Engineer: The target is an RNA-binding S4 domain-containing protein from Sphingomonas: MADSMRLDKFLWFARIVKTRSFAQAMAEQGHLRIDGRPIDRAAAPVRIGNILTFATHRGEVRTIRIEALPVRRGPPTEASACFQDLTPGN

The starting binder is an antibody Fv: VH: EVQLVESGGGLVQPGGSLRLSCAASGFTFSDYYMHWVRQAPGKGLEWVARINTSKGTTRYADSVKGRFTISADTSKNTAYLQMNSLRAEDTAVYYCARTLGKIKVRGDFFAYWGQGTLVTVSS VL: DIQMTQSPSSLSASVGDRVTITCRASQDIEIRFVQFLAWYQQKPGKAPKLLIYWGWILQSGVPSRFSGSGSGTDFTLTISSLQPEDFATYYCQQFKSYPLTFGQGTKVEIK

Predicted structure:
Amino acid sequence: MADSMRLDKFLWFARIVKTRSFAQAMAEQGHLRIDGRPIDRAAAPVRIGNILTFATHRGEVRTIRIEALPVRRGPPTEASACFQDLTPGN
Amino acid sequence: EVQLVESGGGLVQPGGSLRLSCAASGFTFSDYYMHWVRQAPGKGLEWVARINTSKGTTRYADSVKGRFTISADTSKNTAYLQMNSLRAEDTAVYYCARTLGKIKVRGDFFAYWGQGTLVTVSS
Amino acid sequence: DIQMTQSPSSLSASVGDRVTITCRASQDIEIRFVQFLAWYQQKPGKAPKLLIYWGWILQSGVPSRFSGSGSGTDFTLTISSLQPEDFATYYCQQFKSYPLTFGQGTKVEIK
């Protein structure tokens, strides 16, 4: 089992974004941080326990912790099990 | 396009009252918090009040509690600030402001501002 | 209440200079890598304009020479290459808890 995967694949497989190109754009435009660190590469490695913080197109921020590394873009229930949403509530 | 237009500012004596209006357009009014933020001449920004336009719940800065009342009329897409027992230190430009995100989304920062209306409290 | 303290109160710089403005919160305004901080630009006679929210996210239409950094209680707004149109006063604002509070402002003057 790999202990990491590409950021863009994780975002797409875990259904954080609808397309891999959107994931690549998000990473490359500086709209995402891994464990508080700015990321500018779509291929940046992510691991279980990493915290991803990113902006949505509506000006919201989301924070998730990676719980599993998916091997495919599966159904929504499989995808949602790959992370925990830690976004501070209203 | 989002527009916020304040009105109702003017000159008033200490102890007097004014009602400010903030006419909103270009968005679904009941989806957003509305805020008032003021700026005394030559000074910085001070948050004054917030209203949840859907539920009607309110919050106030300590400096205005008991004297100011924020309200909203969703049928007119308008927020109001009723200011009573005015003091010289209330002299400021009053801005209405809207958050970037909707009520359900945490984020109490202001992407949209009106032009401001000047309130001068002087004897 | 959370007090926000900006430094410096004013500065003068030349076009092309790198300018940094700092903002310190009296309490931690970060939760799980989310910074509850915004930055505004205000020109004389105009309303404030949102530059940066959530500490580091650039508002739409804001030039990329503006950036936000920092964590916990200490935050920085950076203008990488000052332009003539950047003459303004800059404010930080915390939104972790009510009352919402702003820094006292930093006036940037172009030499």

Where do they meet?

Analyst: Numbering runs sequentially along each chain; antibody residues are marked heavy or light, and the rest are the target's. Light CDR-L1 lies against Asp35, Gly36, Ile51, Leu86 and Pro88. Light CDR-L2 covers His31 to Arg33, Ala55, Gly59 and Val61, while heavy CDR-H3 reaches Gly59, Glu60, Gly89 and Asn90. All structures and outcomes here are computed, not measured.

Engineer: Heavy Arg106 hydrogen-bonds to the Gly89 backbone, light Arg32 to the Leu86 backbone, and light Val34 touches Pro88. Does mutating all three to leucine compromise recognition?

Analyst: Yes, predicted recognition is compromised. The leucines all find contacts, but both arginine hydrogen bonds vanish, as does one from light Trp54 to the Gly59 backbone. Greasy contact probably cannot replace them.

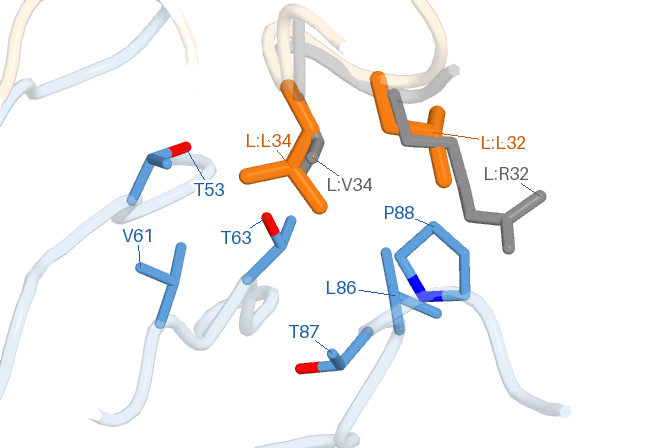
Light Val34Leu and Arg32Leu near Thr63, Leu86 and Pro88, with old side chains gray, new ones orange and target residues blue. In every panel, a dashed line is a polar contact in that particular model; only those that persist from model to model count as bonds in the text.

Engineer: Judge heavy Val105Thr, against Glu60, with light Arg32Asn, at Leu86. Does binding drop?

Analyst: No, predicted binding climbs, making this the current lead. Heavy Thr105 stays against Glu60. Light Asn32 keeps the Leu86 hydrogen bond and adds one from its own backbone to Thr63, plausibly anchoring the loop, though either mutation could contribute.

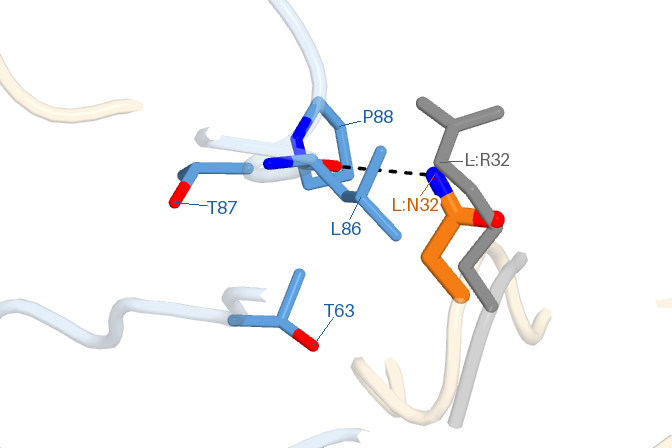
Light Arg32Asn beside Thr63 and Leu86.

Engineer: Light Phe33 rests on Asp35, Gly36 and Ile51, and light Val34 now on Val61, Thr63 and Pro88. Do light Phe33Ile and Val34Leu enhance binding?

Analyst: No, they sharply reduce predicted binding, and the antibody cannot be placed reliably. Perhaps a branched chain covers that patch less well than a flat ring.

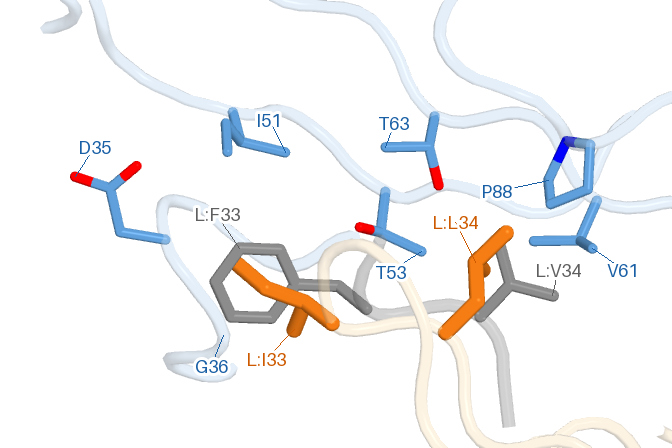
Light Val34Leu and Phe33Ile with Asp35, Gly36, Ile51 and Pro88.

Engineer: Rank heavy Arg106Pro with light Phe33His and Val34Ile against the current lead. That arginine spans Pro88 to Asn90, and the light pair sits as before.

Analyst: The lead is predicted to bind far more strongly. Heavy Pro106 only grazes Pro88, without the Gly89 hydrogen bond, and light His33 retains just Ile51, while light Ile34 adds Thr87. Heavy Lys102 also nears Arg58, so repulsion may compound the losses.

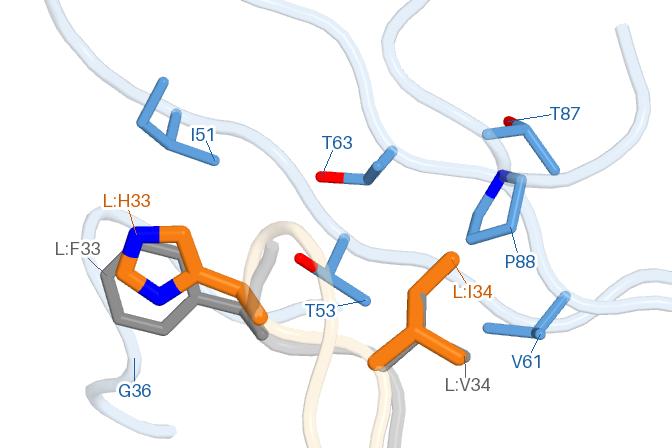
Light Val34Ile and Phe33His near Ile51, Thr87 and Pro88.

Engineer: Heavy Phe109 brushes Gly59, light framework Tyr53 rests on it, and light Asn32 bridges Thr63 and Leu86. Where does heavy Phe109Leu with light Asn32Ser and Tyr53Trp stand?

Analyst: Far behind the lead in predicted binding. Light Trp53 adds Ala55, but heavy Leu109 loses touch and the light Trp54 bond to Gly59 disappears. Light Ser32 holds only Thr63, probably being too short for Leu86.

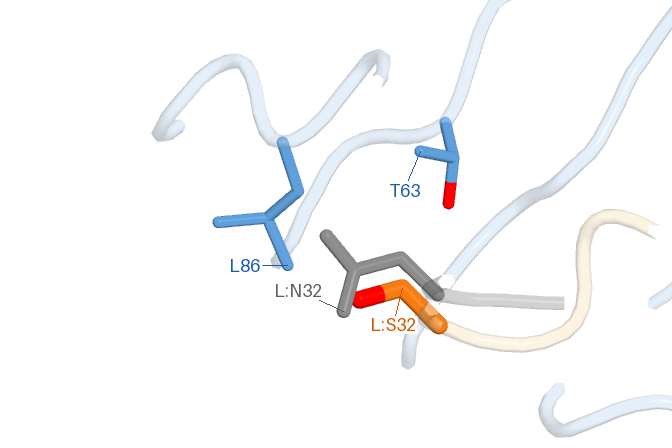
Light Asn32Ser with Thr63 and Leu86.

Engineer: Heavy Gly101 grazes Arg58, while heavy Ile103 and Lys104 have no lasting contact in the lead. Do heavy Gly101Ser, Ile103Gly and Lys104Arg compromise recognition?

Analyst: No, predicted recognition improves, and this becomes the current lead. Heavy Ser101 lightly meets Arg58, Gly59 and Glu60, and the other two stay clear. Such faint contacts do not explain the gain; loop shape might.

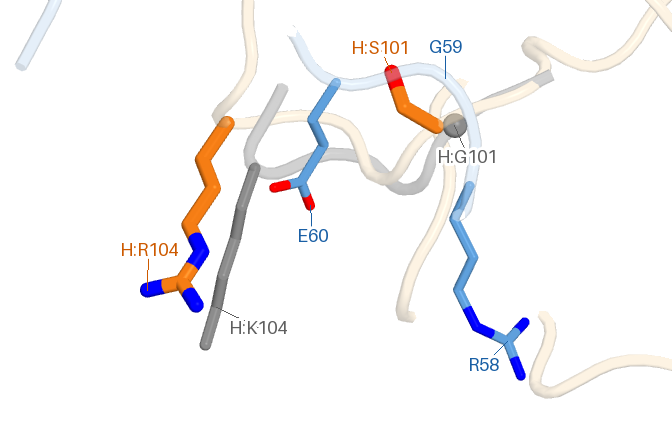
Heavy Gly101Ser and Lys104Arg with Arg58, Gly59 and Glu60.

Engineer: Judge heavy Leu100Tyr, Ser101Ile and Phe109Val. The leucine lies against Gly59, which the other two skim. Does binding drop?

Analyst: Yes, predicted binding drops steeply. The antibody shifts, with heavy Tyr100 bonding through its backbone to Asn90 and heavy Thr105 to Val61. Light Asn32 loses both hydrogen bonds, and light Ile31 leaves Pro88. Added bulk near Gly59 may dislodge the earlier fit.

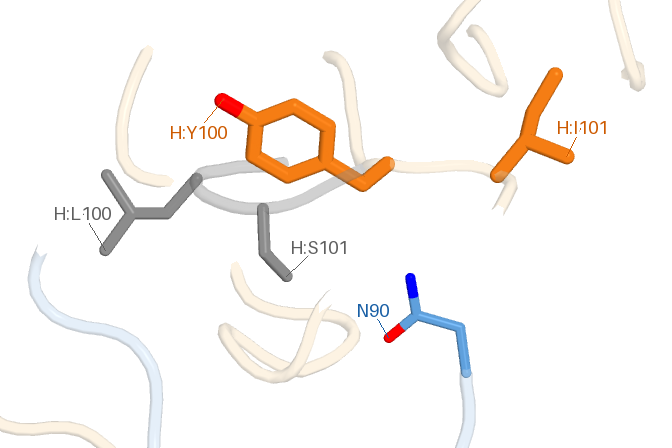
Heavy Leu100Tyr and Ser101Ile near Asn90, with the old binder laid onto the new pose.

Engineer: Do heavy Leu100Lys, at Gly59, and light Ile31Met, at Pro88, enhance binding?

Analyst: No, they greatly reduce predicted binding. Both contacts persist, but heavy Lys100 also meets Arg58. Two neighbouring positive charges could be costly, although the methionine may share responsibility.

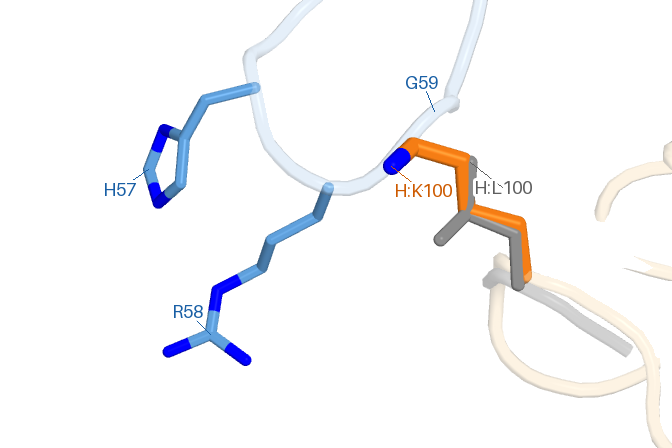
Heavy Leu100Lys beside His57, Arg58 and Gly59.

Engineer: Rank light Asn32Tyr, Phe33Met and Phe36Tyr against the lead. They replace the Thr63–Leu86 bridge, the ring over Gly36 and a ring touching Pro88.

Analyst: The lead is expected to bind much more strongly. Light Tyr36 keeps Pro88, but light Tyr32 loses Leu86, light Met33 loses Gly36, and light Val34 leaves Thr63. The loop seems to fit less closely.

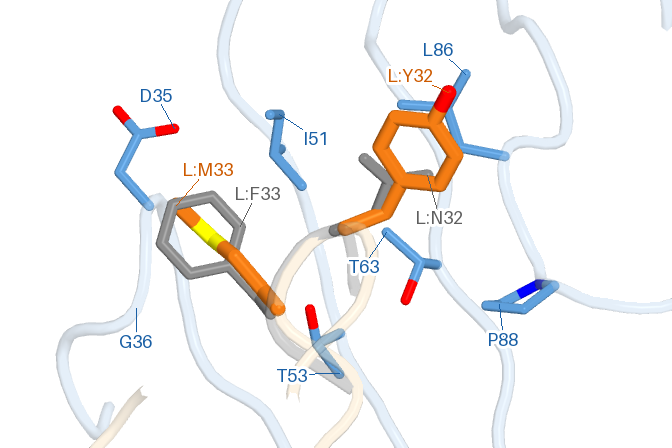
Light Phe33Met and Asn32Tyr with Gly36, Ile51, Thr63 and Leu86.

Engineer: Where does heavy Ser101Gln with light Ile31Leu and Phe33Pro stand? The old residues skim Arg58 to Glu60, touch Pro88 and cover the Ile51 patch, respectively.

Analyst: Far behind in the predictions, with no dependable binding arrangement. Proline removes the aromatic ring and restricts the backbone, making it a plausible but unproven cause.

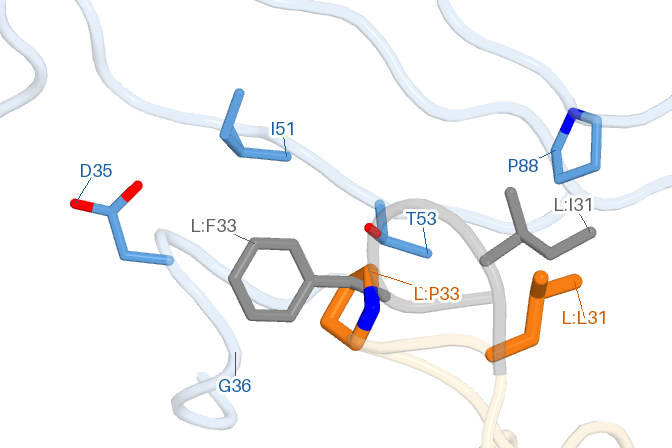
Light Phe33Pro and Ile31Leu with Gly36, Ile51 and Pro88.

Engineer: Heavy Tyr32, in CDR-H1, stays off the target. Does heavy Tyr32Arg compromise recognition, together with heavy Ser101Arg near Arg58 and light Phe33Val at Ile51?

Analyst: Yes, predicted recognition is severely compromised, and no trustworthy complex emerges. Valine may underfill the patch, and extra positive charge may suit the Arg58 neighbourhood poorly.

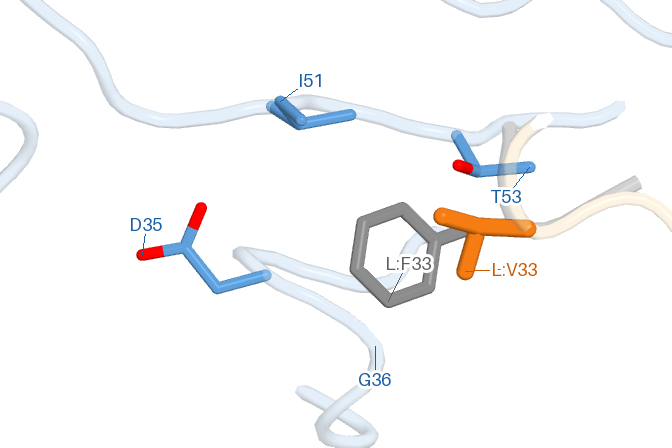
Light Phe33Val with Asp35, Gly36 and Ile51.

Engineer: Judge heavy Arg106Tyr with light Trp56Arg. The arginine now touches Gly89, and the tryptophan lies across His31, Leu32 and Arg33. Does binding drop?

Analyst: Yes, predicted binding plunges, leaving the placement uncertain. Swapping a broad ring for a positive charge beside Arg33 looks unfavorable, but the heavy mutation could matter too.

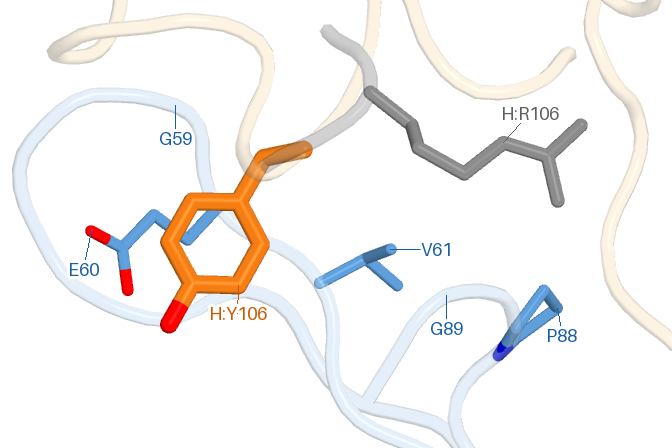
Heavy Arg106Tyr with Glu60, Pro88 and Gly89, the variant laid onto the earlier design's pose.

Engineer: Does heavy Phe109Tyr, at the edge of Gly59, enhance binding alongside light Ile31Met and Phe36Leu, both at Pro88?

Analyst: No, predicted binding is much reduced. Both light residues still meet Pro88, and heavy Tyr109 also skims Val61. However, the light Asn32 bond to Thr63 disappears and contacts around Val61 reshuffle, suggesting that side-chain shape at Pro88 helps position the loop.

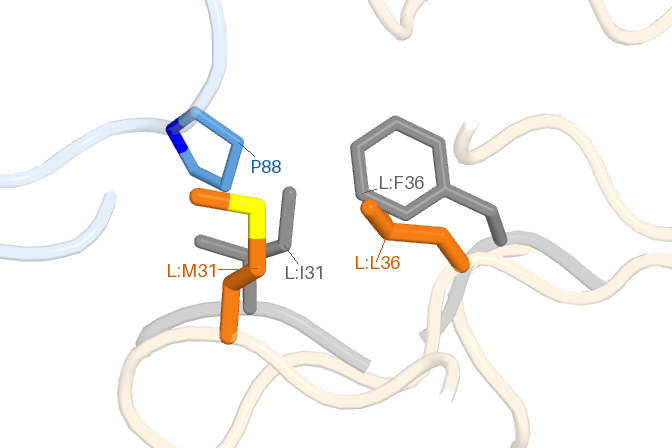
Light Ile31Met and Phe36Leu with Pro88.

Engineer: Rank light Asn32Ile with Phe36Leu against the lead. These replace the Thr63–Leu86 bridge and the ring at Pro88.

Analyst: The lead is predicted to be far stronger. Light Ile32 touches Ile51 and Leu86 but makes neither hydrogen bond. Light Leu36 loses contact, and light Val34 leaves Val61 and Thr63, so the loop has probably loosened.

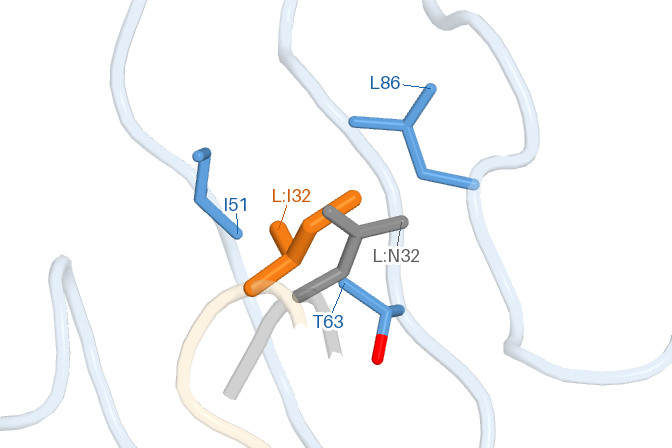
Light Asn32Ile with Ile51, Thr63 and Leu86.

Engineer: Heavy Arg104 stays clear, heavy Thr105 touches Glu60, and light Phe33 covers its usual patch. Where does heavy Arg104Lys and Thr105Val with light Phe33Met stand?

Analyst: Behind the lead in predicted binding. The heavy reversions leave their contacts unchanged, while light Met33 again keeps Asp35 and Ile51 but misses Gly36. Methionine may be only a partial substitute for the ring.

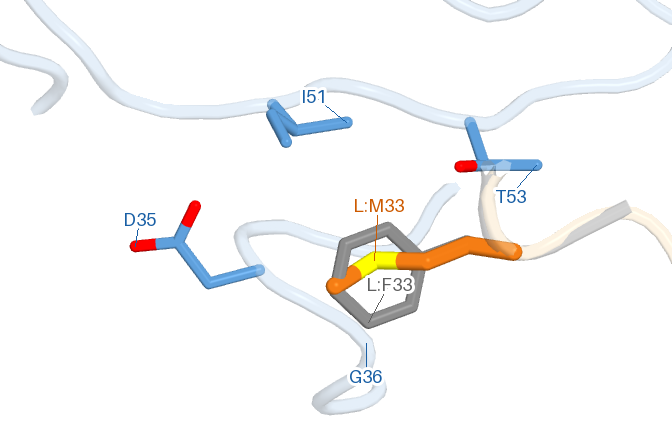
Light Phe33Met with Asp35, Gly36 and Ile51.

Engineer: Do light Ile31Leu, Asn32Ala and Phe36Leu compromise recognition? They alter two Pro88 contacts and the residue bonded to Thr63 and Leu86.

Analyst: Yes, predicted recognition suffers badly, and the antibody has no convincing placement. Alanine's side chain cannot hydrogen-bond, and the leucines may fit Pro88 poorly.

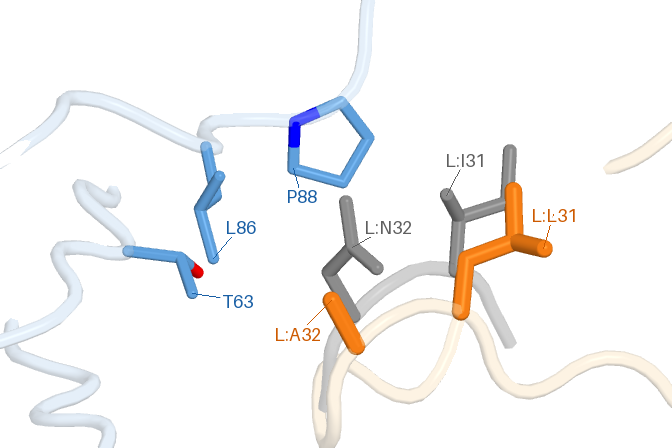
Light Asn32Ala and Ile31Leu with Thr63, Leu86 and Pro88.

Engineer: Judge heavy Lys102Leu with light Ile57Phe and Leu58Asn. Of the old residues, only the isoleucine holds a contact, with Ala55. Does binding drop?

Analyst: No, predicted binding climbs, and this becomes the current lead. Light Phe57 spreads across His31, Thr53, Phe54 and Ala55, and the light Asn58 backbone bonds to His31. Heavy Leu102 grazes Glu60 as heavy Thr105 leaves it. Light Tyr53 gains a bond to the Thr56 backbone, and heavy Phe109 settles against Gly59. Broader coverage probably helps, though no mutation is isolated.

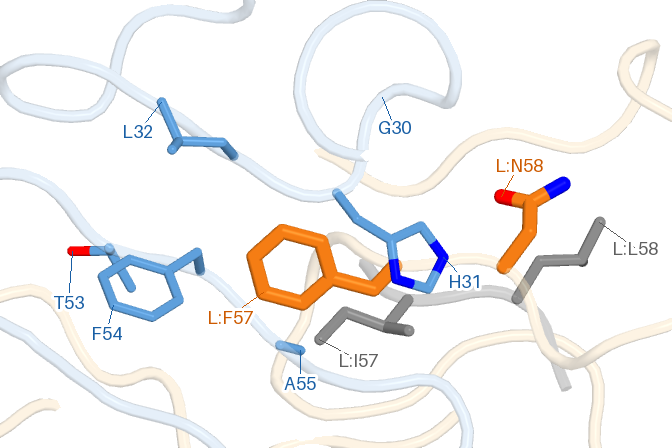
Light Ile57Phe and Leu58Asn with His31, Thr53, Phe54 and Ala55.

Engineer: Which design is best overall?

Analyst: That one, with a confidently modelled interface and far better predicted binding than the start. It carries heavy Gly101Ser, Lys102Leu, Ile103Gly, Lys104Arg and Val105Thr, plus light Arg32Asn, Ile57Phe and Leu58Asn: VH: EVQLVESGGGLVQPGGSLRLSCAASGFTFSDYYMHWVRQAPGKGLEWVARINTSKGTTRYADSVKGRFTISADTSKNTAYLQMNSLRAEDTAVYYCARTLSLGRTRGDFFAYWGQGTLVTVSS VL: DIQMTQSPSSLSASVGDRVTITCRASQDIEINFVQFLAWYQQKPGKAPKLLIYWGWFNQSGVPSRFSGSGSGTDFTLTISSLQPEDFATYYCQQFKSYPLTFGQGTKVEIK

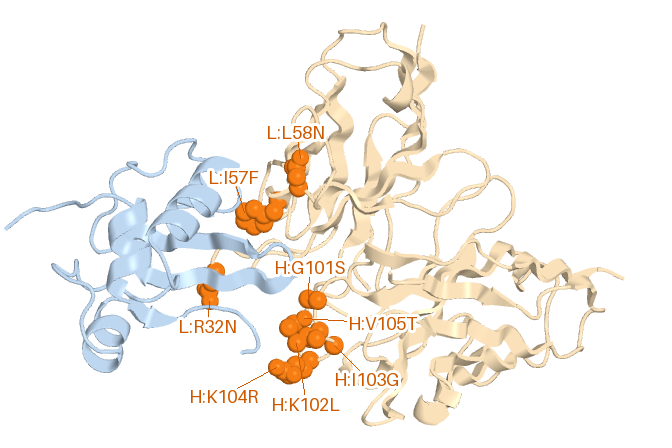
The final complex, with the target pale blue, the binder pale orange and side chains that differ from the start as orange spheres.

Engineer: What does this target want from a binder?

Analyst: Every variant combines mutations, so single-position preferences are inferences. The predictions favor an interface carried mainly by the light chain. In CDR-L1, that means light Asn32 bonding to Thr63 and Leu86, the flat ring of light Phe33 over Asp35, Gly36 and Ile51, and hydrophobic light Ile31, Val34 and Phe36 around Pro88. Aromatic light Tyr53, Trp54, Trp56 and Phe57 cover the neighbouring strands, with the first two bonding to the target's backbone. On the heavy chain, they favor uncharged Leu100, small Ser101 and aromatic Phe109 around Gly59, with Arg106 kept at Gly89.

They disfavor adding positive charge near Arg33 or Arg58, crowding Gly59, and trading hydrogen bonds for greasy contact. Even conservative swaps around Pro88 appear only in variants predicted to bind more weakly.